Student: A lone arginine stands out in this site, among acidic, polar and hydrophobic residues on the helices and loops of a winged helix-turn-helix domain-containing protein from Paenibacillus macerans. The binder is an antibody Fv.

Target: MKNDLPCALSHSEILLLTRLTENLGHIVRYNELLSVLFTEISVSDLQVYISRLRKKIEENPRKPKYLISIKGIGYMLMANRK

Starting design: VH: QVQLQQPGTDLVKPGASVKLSCKASGYTFTDFYMHWVKQRPGQGLEWIGNIFPDVDKINQNEKFKNKATLTVDKSSSTAYMHLSSLTSEDSAVYYCAIKKRPQSYWGQGTTLTVSS VL: DIVMTQSQKFMSTSVGDRVSVTCKASQNILNLLAWYQQKPGQSPKALIYSASNRASGVPDRFTGSGSGTDFTLTISDVQSEDLTEYFCEQSYESTRTFGGGTKLEIK

In silico complex, binder last:
Amino acid sequence: MKNDLPCALSHSEILLLTRLTENLGHIVRYNELLSVLFTEISVSDLQVYISRLRKKIEENPRKPKYLISIKGIGYMLMANRK
Amino acid sequence: QVQLQQPGTDLVKPGASVKLSCKASGYTFTDFYMHWVKQRPGQGLEWIGNIFPDVDKINQNEKFKNKATLTVDKSSSTAYMHLSSLTSEDSAVYYCAIKKRPQSYWGQGTTLTVSS
Amino acid sequence: DIVMTQSQKFMSTSVGDRVSVTCKASQNILNLLAWYQQKPGQSPKALIYSASNRASGVPDRFTGSGSGTDFTLTISDVQSEDLTEYFCEQSYESTRTFGGGTKLEIK
Repeated sequence: MKNDLPCALSHSEILLLTRLTENLGHIVRYNELLSVLFTEISVSDLQVYISRLRKKIEENPRKPKYLISIKGIGYMLMANRK
Repeated sequence: QVQLQQPGTDLVKPGASVKLSCKASGYTFTDFYMHWVKQRPGQGLEWIGNIFPDVDKINQNEKFKNKATLTVDKSSSTAYMHLSSLTSEDSAVYYCAIKKRPQSYWGQGTTLTVSS
Repeated sequence: DIVMTQSQKFMSTSVGDRVSVTCKASQNILNLLAWYQQKPGQSPKALIYSASNRASGVPDRFTGSGSGTDFTLTISDVQSEDLTEYFCEQSYESTRTFGGGTKLEIK
């Protein structure tokens, strides 16, 4: 996760991150994540928002350490590894 | 307030092309998919595709793969749909829409008539 | 593509009745279903999103229910302005599909 506060989050990113943080270390299912957004998107289109969020919170968005995909189920925000 | 403005009518000849527009206002254009929907007279709704303006990601109904091309101009907050090789089957009302909870917003539709 | 089936193209009802419009998906779509109302000559208007949430400005007499493959739009105390057409739409897949529509008519 980036330690830097200057990366402004969009409203959609804040909504997703808030729900993930509330469930830190636990899987949040696709439809629960979709339920917090202000829009109707497909399960696969959720990846657009997740990708934007990863670019802001991961050191390497292509190898995420904190915002993990649980294939076929949802996403999980990992607690600090230490 | 959210508004989607579409021209009311367009009349074109068979074999021609047309570029339909949808000018958006009242929301963050780049944060929502713009959808396009076709409705032939007296028929149901047929989803054509959508585009996410931020990165021009397109999802499209396979039936329209060679008929419709979706683009946006972020600077004017305008979405476009280009329809090619027009036939009478393309005569329909074409809607643009966004889904912004707790509502969805639709343009009033452009009535396209393809006639000699 | 996910096929959305509204098995009744026409339904007869009377003002004051309770009527249910059904929509069946060809596969599990979770709760990713919307209901729309369309009056002649007008754009579609959202009634329900995510299977059961009323869109803003939609009267309480409209309720959505169901999940998975079977969904229902219920109109309690039908009003004359409700005698129009209803469509379901799935947003589970990138390629959206609508049901064929159900038109409510006066009995």

How does the antibody meet the site?

Tutor: All structures and effects here are predictions, with no binding measurements behind them. Numbering is sequential along each chain. Antibody residues are marked heavy or light, and the others belong to the target.

That arginine, R52, forms salt bridges with heavy D31 and heavy D54. Heavy CDR-H3 lies along the loop from L37 to E40, while heavy Y33, heavy N59 and light R96 converge on D45.

Student: The first step is light E93D, in CDR-L3. What happens?

Tutor: It is predicted to be neutral. Either acid only grazes S42, so shortening the side chain changes little, although light S94 loses its hydrogen bond to S44. The starting design remains the current lead.

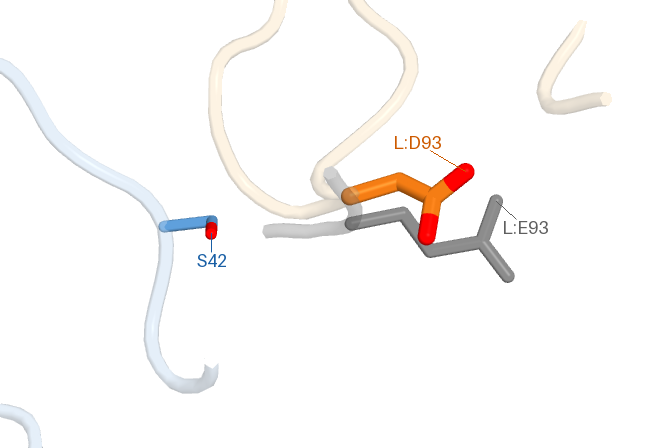
Light E93D near target S42, with the old side chain gray, the new one orange and target residues blue. Here and below, any dashes link polar atoms that lie close in one sampled model; the discussion ignores those that don't recur across predictions.

Student: What about light Y49A, in the framework?

Tutor: Predicted affinity decreases sharply. The tyrosine packs against E40, and with alanine the complex cannot be modelled confidently. The ring probably supports that target loop in a way a methyl group cannot.

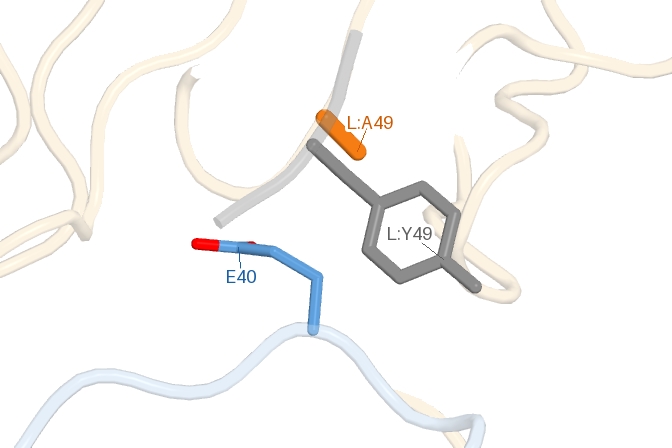
Light Y49A beside target E40.

Student: And heavy F52L, in CDR-H2?

Tutor: This is predicted to boost binding, and it becomes the current lead. Phenylalanine packs on V48, Y49 and R52, whereas leucine only brushes them. Light L30 gains packing on N31, but heavy D31 loses its bonds to S12 and R52, and heavy R101 its salt bridge to E40. These contacts do not readily explain the gain.

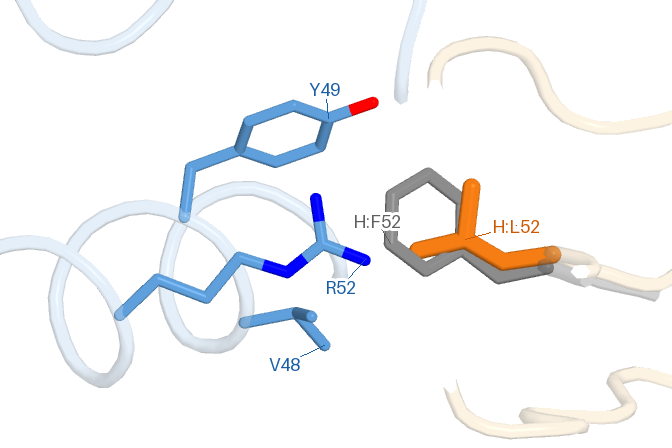
Heavy F52L with target V48, Y49 and R52.

Student: How does light N31L fare, in CDR-L1?

Tutor: It is predicted to be deleterious. The asparagine just reaches the target's N31, while leucine makes no steady contact. Heavy T30 and heavy D31 gain hydrogen bonds, but light L30 leaves N31 and light Y92 leaves V43. The cost may be indirect, through a shift of the light chain loops.

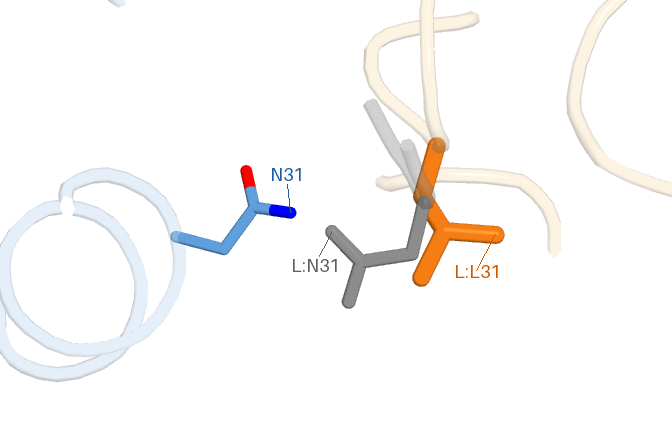
Light N31L near target N31.

Student: Suppose heavy Y33R comes together with heavy R101I.

Tutor: Predicted affinity holds about level. Heavy position 33 trades packing on I41 and D45, and a hydrogen bond to D45, for a salt bridge to that acid. In CDR-H3, isoleucine gives up arginine's hydrogen bonds to the L34 and L37 backbone but keeps the backbone bond to F38 and packing on F38 and T39. Gains and losses may cancel.

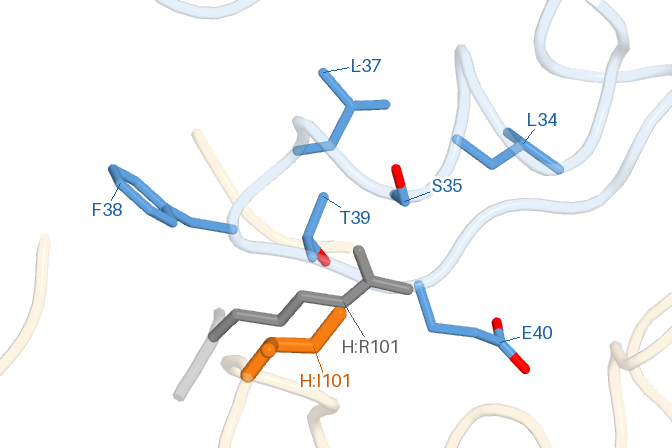
Heavy R101I with target L34, L37, F38 and T39.

Student: What of light A34P with light Y92F?

Tutor: The pair is predicted to diminish binding. Light position 34 has only marginal contact with E40 either way. In CDR-L3, the tyrosine's packing and backbone hydrogen bond with V43 fade with phenylalanine. Proline could also strain the chain, so neither substitution can take the blame alone.

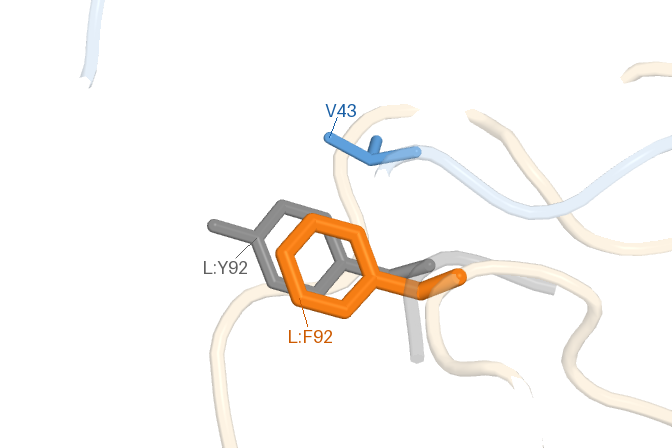
Light Y92F beside target V43.

Student: And light S94F, further along that loop?

Tutor: Predicted affinity decreases steeply. Serine hydrogen-bonds to S44, while phenylalanine merely skims S42 and S44. This polar spot seems to suit a small hydroxyl side chain much better than a bulky ring.

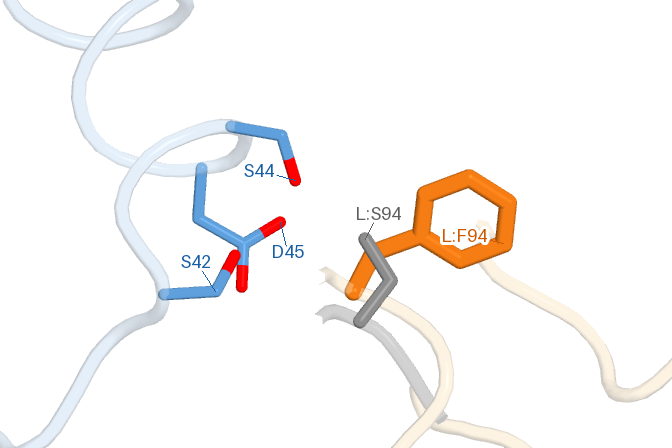
Light S94F with target S42, S44 and D45.

Student: Next come heavy D31K, in CDR-H1, and light L30N, in CDR-L1.

Tutor: They are predicted to be strongly deleterious. In the current lead, heavy D31 is in faint contact with Y49 and light L30 packs on N31, but the variant has no reliable binding mode. A lysine near R52 might be repelled, though the two effects cannot be separated.

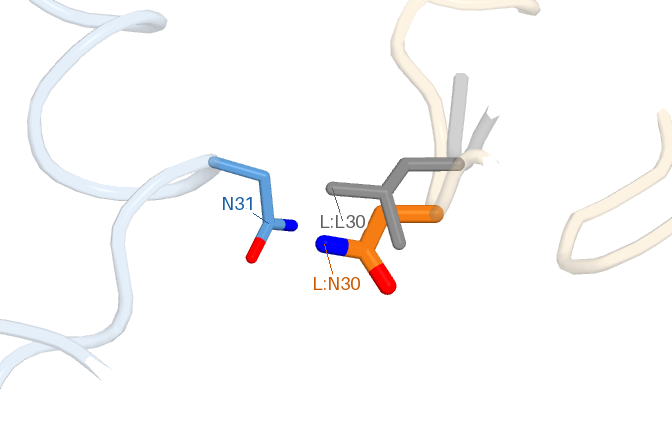
Light L30N beside target N31.

Student: What does heavy R101L do alone?

Tutor: Its predicted effect is neutral. Like isoleucine, leucine loses the bonds to L34 and L37 but retains the backbone bond to F38 and packing on F38 and T39. That suggests the positive charge is dispensable here.

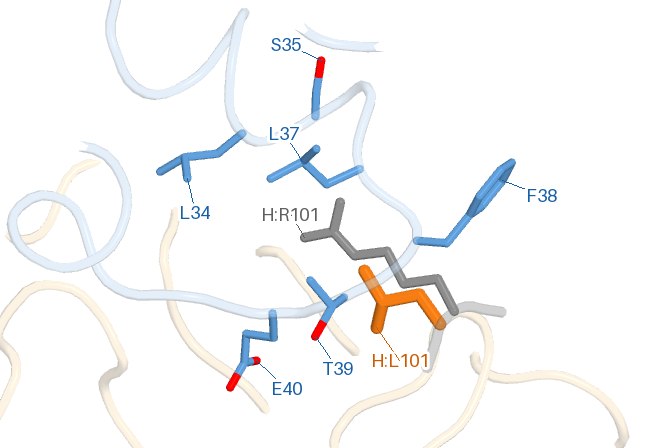
Heavy R101L with target L34, L37, F38 and T39.

Student: And heavy L52I?

Tutor: Predicted affinity is essentially unchanged. Leucine's light contact with V48, Y49 and R52 narrows to Y49 alone. Elsewhere, heavy K57 gains a salt bridge to D45, while light E89 comes close to the like-charged E40. Either aliphatic isomer appears to fit.

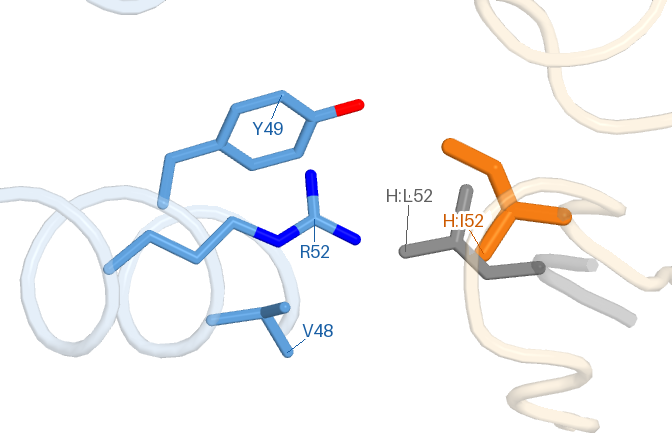
Heavy L52I with target V48, Y49 and R52.

Student: How about heavy D54V, in CDR-H2, with heavy R101S?

Tutor: A large decrease in affinity is predicted, and the placement of the antibody becomes uncertain. Valine cannot form aspartate's salt bridge with R52, and serine offers little bulk to pack on F38 and T39. Either loss, or both, could be responsible.

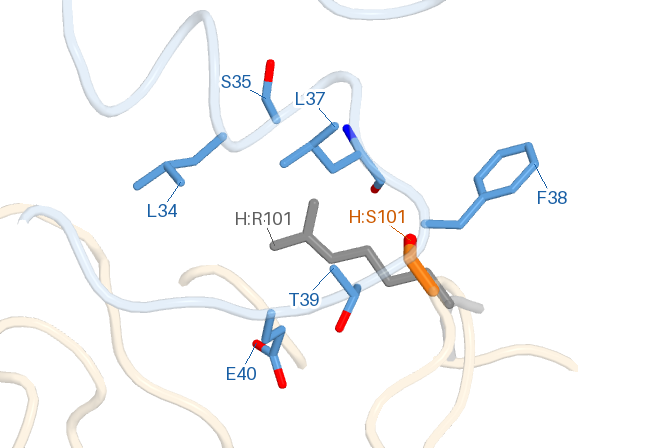
Heavy R101S laid onto the earlier design's pose, with target L37, F38, T39 and E40.

Student: Then heavy K99R, in CDR-H3?

Tutor: That is predicted to be neutral. Both residues pack on E40. Arginine adds a salt bridge to it, but the backbone hydrogen bond to T39 goes and light E89 approaches E40, perhaps offsetting the gain.

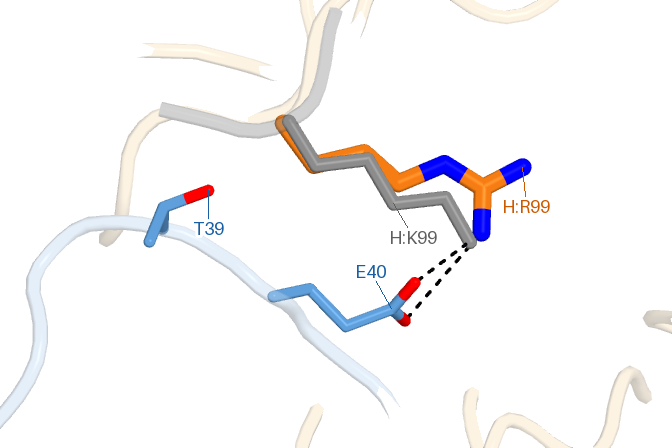
Heavy K99R with target T39 and E40.

Student: What follows from heavy Y33H plus light L32V?

Tutor: They are predicted to diminish binding greatly. Histidine loses tyrosine's packing on I41 and D45 and its hydrogen bond to D45. In CDR-L1, valine scarcely reaches L34, where leucine packs. Both side chains are shorter, so lost reach is a plausible cause, in unknown shares.

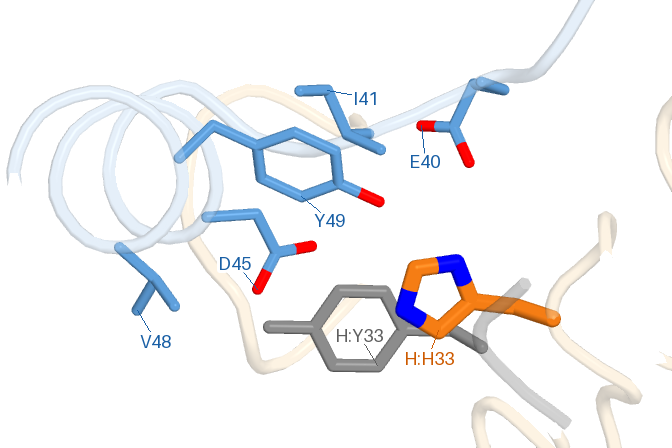
Heavy Y33H with target I41, D45 and Y49.

Student: And light S91L, in CDR-L3?

Tutor: Predicted affinity decreases. Serine sits at the fringe of I41, S42 and V43, whereas leucine packs on E40, and heavy R101 gains a salt bridge to E40 too. The added contacts do not explain the loss, though hydrophobic bulk beside a carboxylate may be costly.

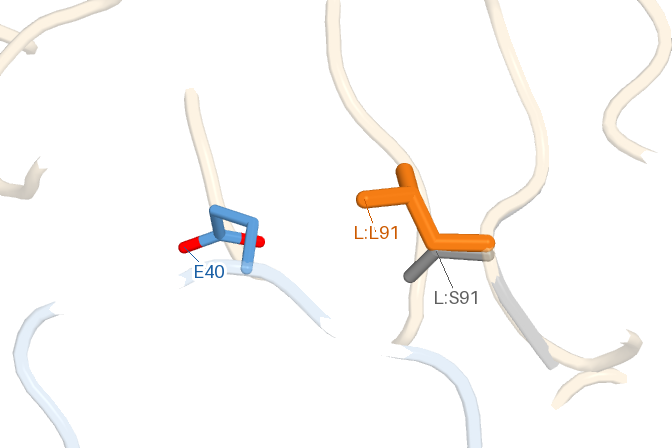
Light S91L beside target E40.

Student: What about heavy K57H, in CDR-H2, with light L30Q?

Tutor: Predicted affinity increases markedly, making this the current lead. Histidine packs on V48 as lysine does. Glutamine replaces leucine's packing on N31 with a hydrogen bond, a natural match between amides. Heavy T30 gains a backbone bond to R52, and heavy D31 bonds to S10 and S12. Light L32 leaves L34 and light Y92 leaves V43, so those contacts appear dispensable. The credit belongs to the pair, since neither is tried alone.

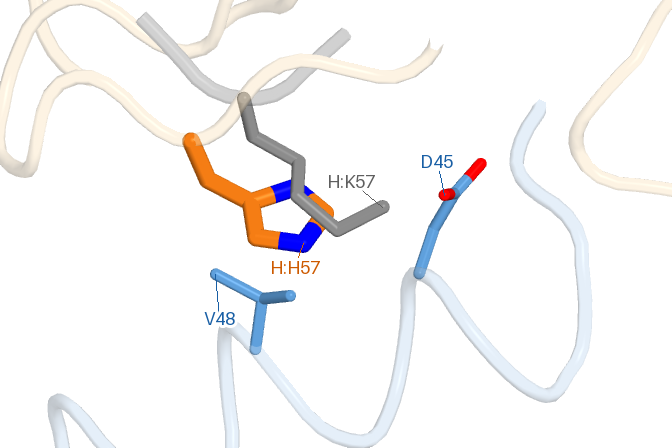
Heavy K57H with target D45 and V48.

Student: How does light E93N compare with that design?

Tutor: It is predicted to be neutral. Asparagine, like glutamate, hardly meets S42. Together with the aspartate variant, this suggests that neither length nor charge matters much there.

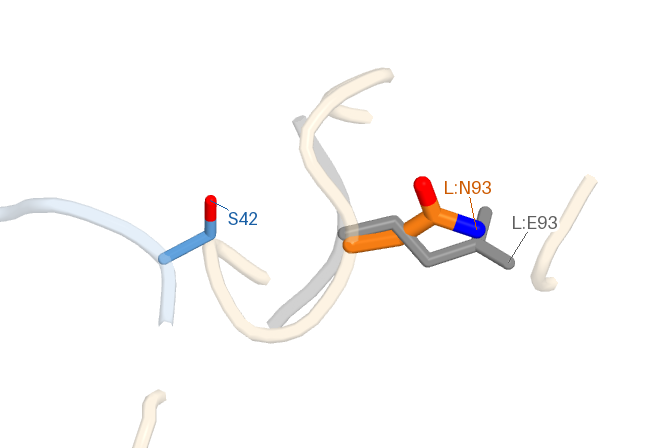
Light E93N near target S42.

Student: And heavy F32Y, in CDR-H1, with heavy L52H?

Tutor: This combination is predicted to be highly deleterious. Either ring at heavy position 32 packs on T39. Histidine keeps the packing that leucine now makes on Y49 and R52, and adds V48 and a hydrogen bond to R52. However, heavy T30 loses its bond to R52 and heavy D54 its packing there. The arginine's surroundings may be disturbed, but the cause is not isolated.

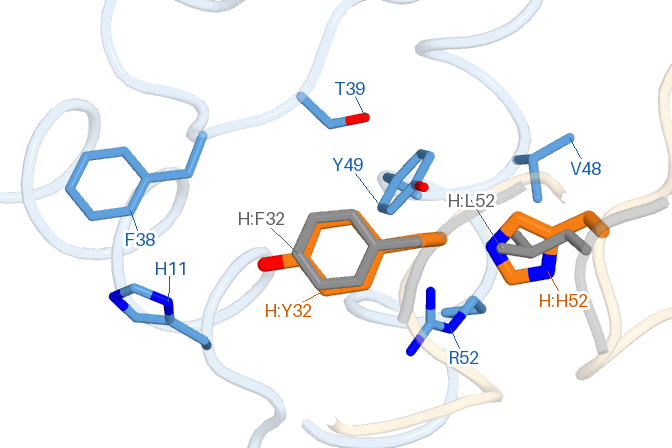
Heavy L52H and heavy F32Y with target T39, V48, Y49 and R52.

Student: What about heavy D31L with heavy L52V?

Tutor: Predicted affinity decreases substantially. Aspartate's hydrogen bonds to S10, S12 and Y49 and its salt bridge to R52 vanish, leaving leucine grazing T39 and Y49. Valine keeps no steady contact where leucine packs on Y49 and R52. New bonds from heavy K99 to E40 apparently cannot make up for these combined losses.

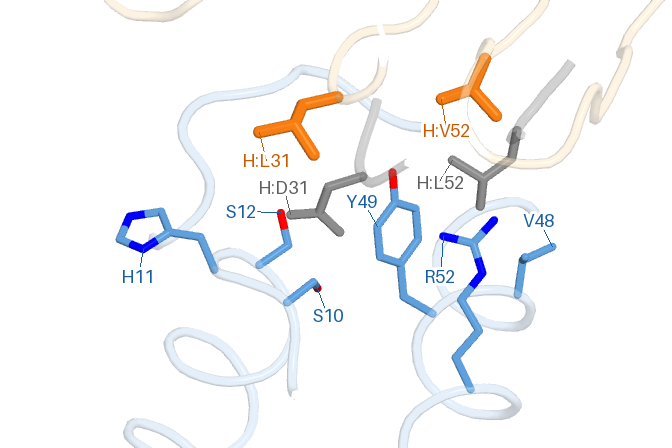
Heavy D31L and heavy L52V with target S10, S12, Y49 and R52.

Student: Which design comes out best, and what does this target want?

Tutor: The best carries heavy F52L, heavy K57H and light L30Q. Its modelled interface is confident, and its predicted affinity is far above that of the starting design.

Final design: VH: QVQLQQPGTDLVKPGASVKLSCKASGYTFTDFYMHWVKQRPGQGLEWIGNILPDVDHINQNEKFKNKATLTVDKSSSTAYMHLSSLTSEDSAVYYCAIKKRPQSYWGQGTTLTVSS VL: DIVMTQSQKFMSTSVGDRVSVTCKASQNIQNLLAWYQQKPGQSPKALIYSASNRASGVPDRFTGSGSGTDFTLTISDVQSEDLTEYFCEQSYESTRTFGGGTKLEIK

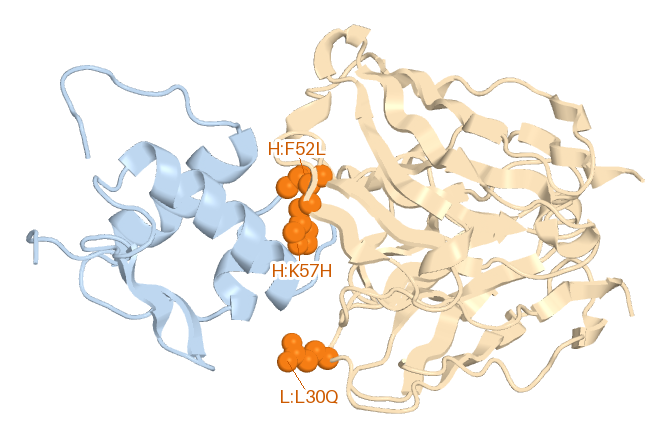
The final complex, with the target pale blue, the binder pale orange and side chains that differ from the start as orange spheres.

Tutor: Around R52, the predictions favor aspartates at heavy positions 31 and 54, although the evidence comes from paired substitutions, and leucine or isoleucine at heavy position 52. They favor heavy H57 against V48 together with light Q30 bonding to N31.

The central loop and the helix after it are held by light Y49 on E40, the small, polar light S94 near S44, and heavy Y33, heavy N59 and light R96 around D45. Heavy position 101 accepts arginine or a sizeable aliphatic residue against F38, heavy position 99 takes either lysine or arginine, and light position 93 tolerates the acids and the amide tried.

The predictions argue against trimming light Y49, putting hydrophobic bulk at light positions 31, 91 or 94, and removing the acids that face R52.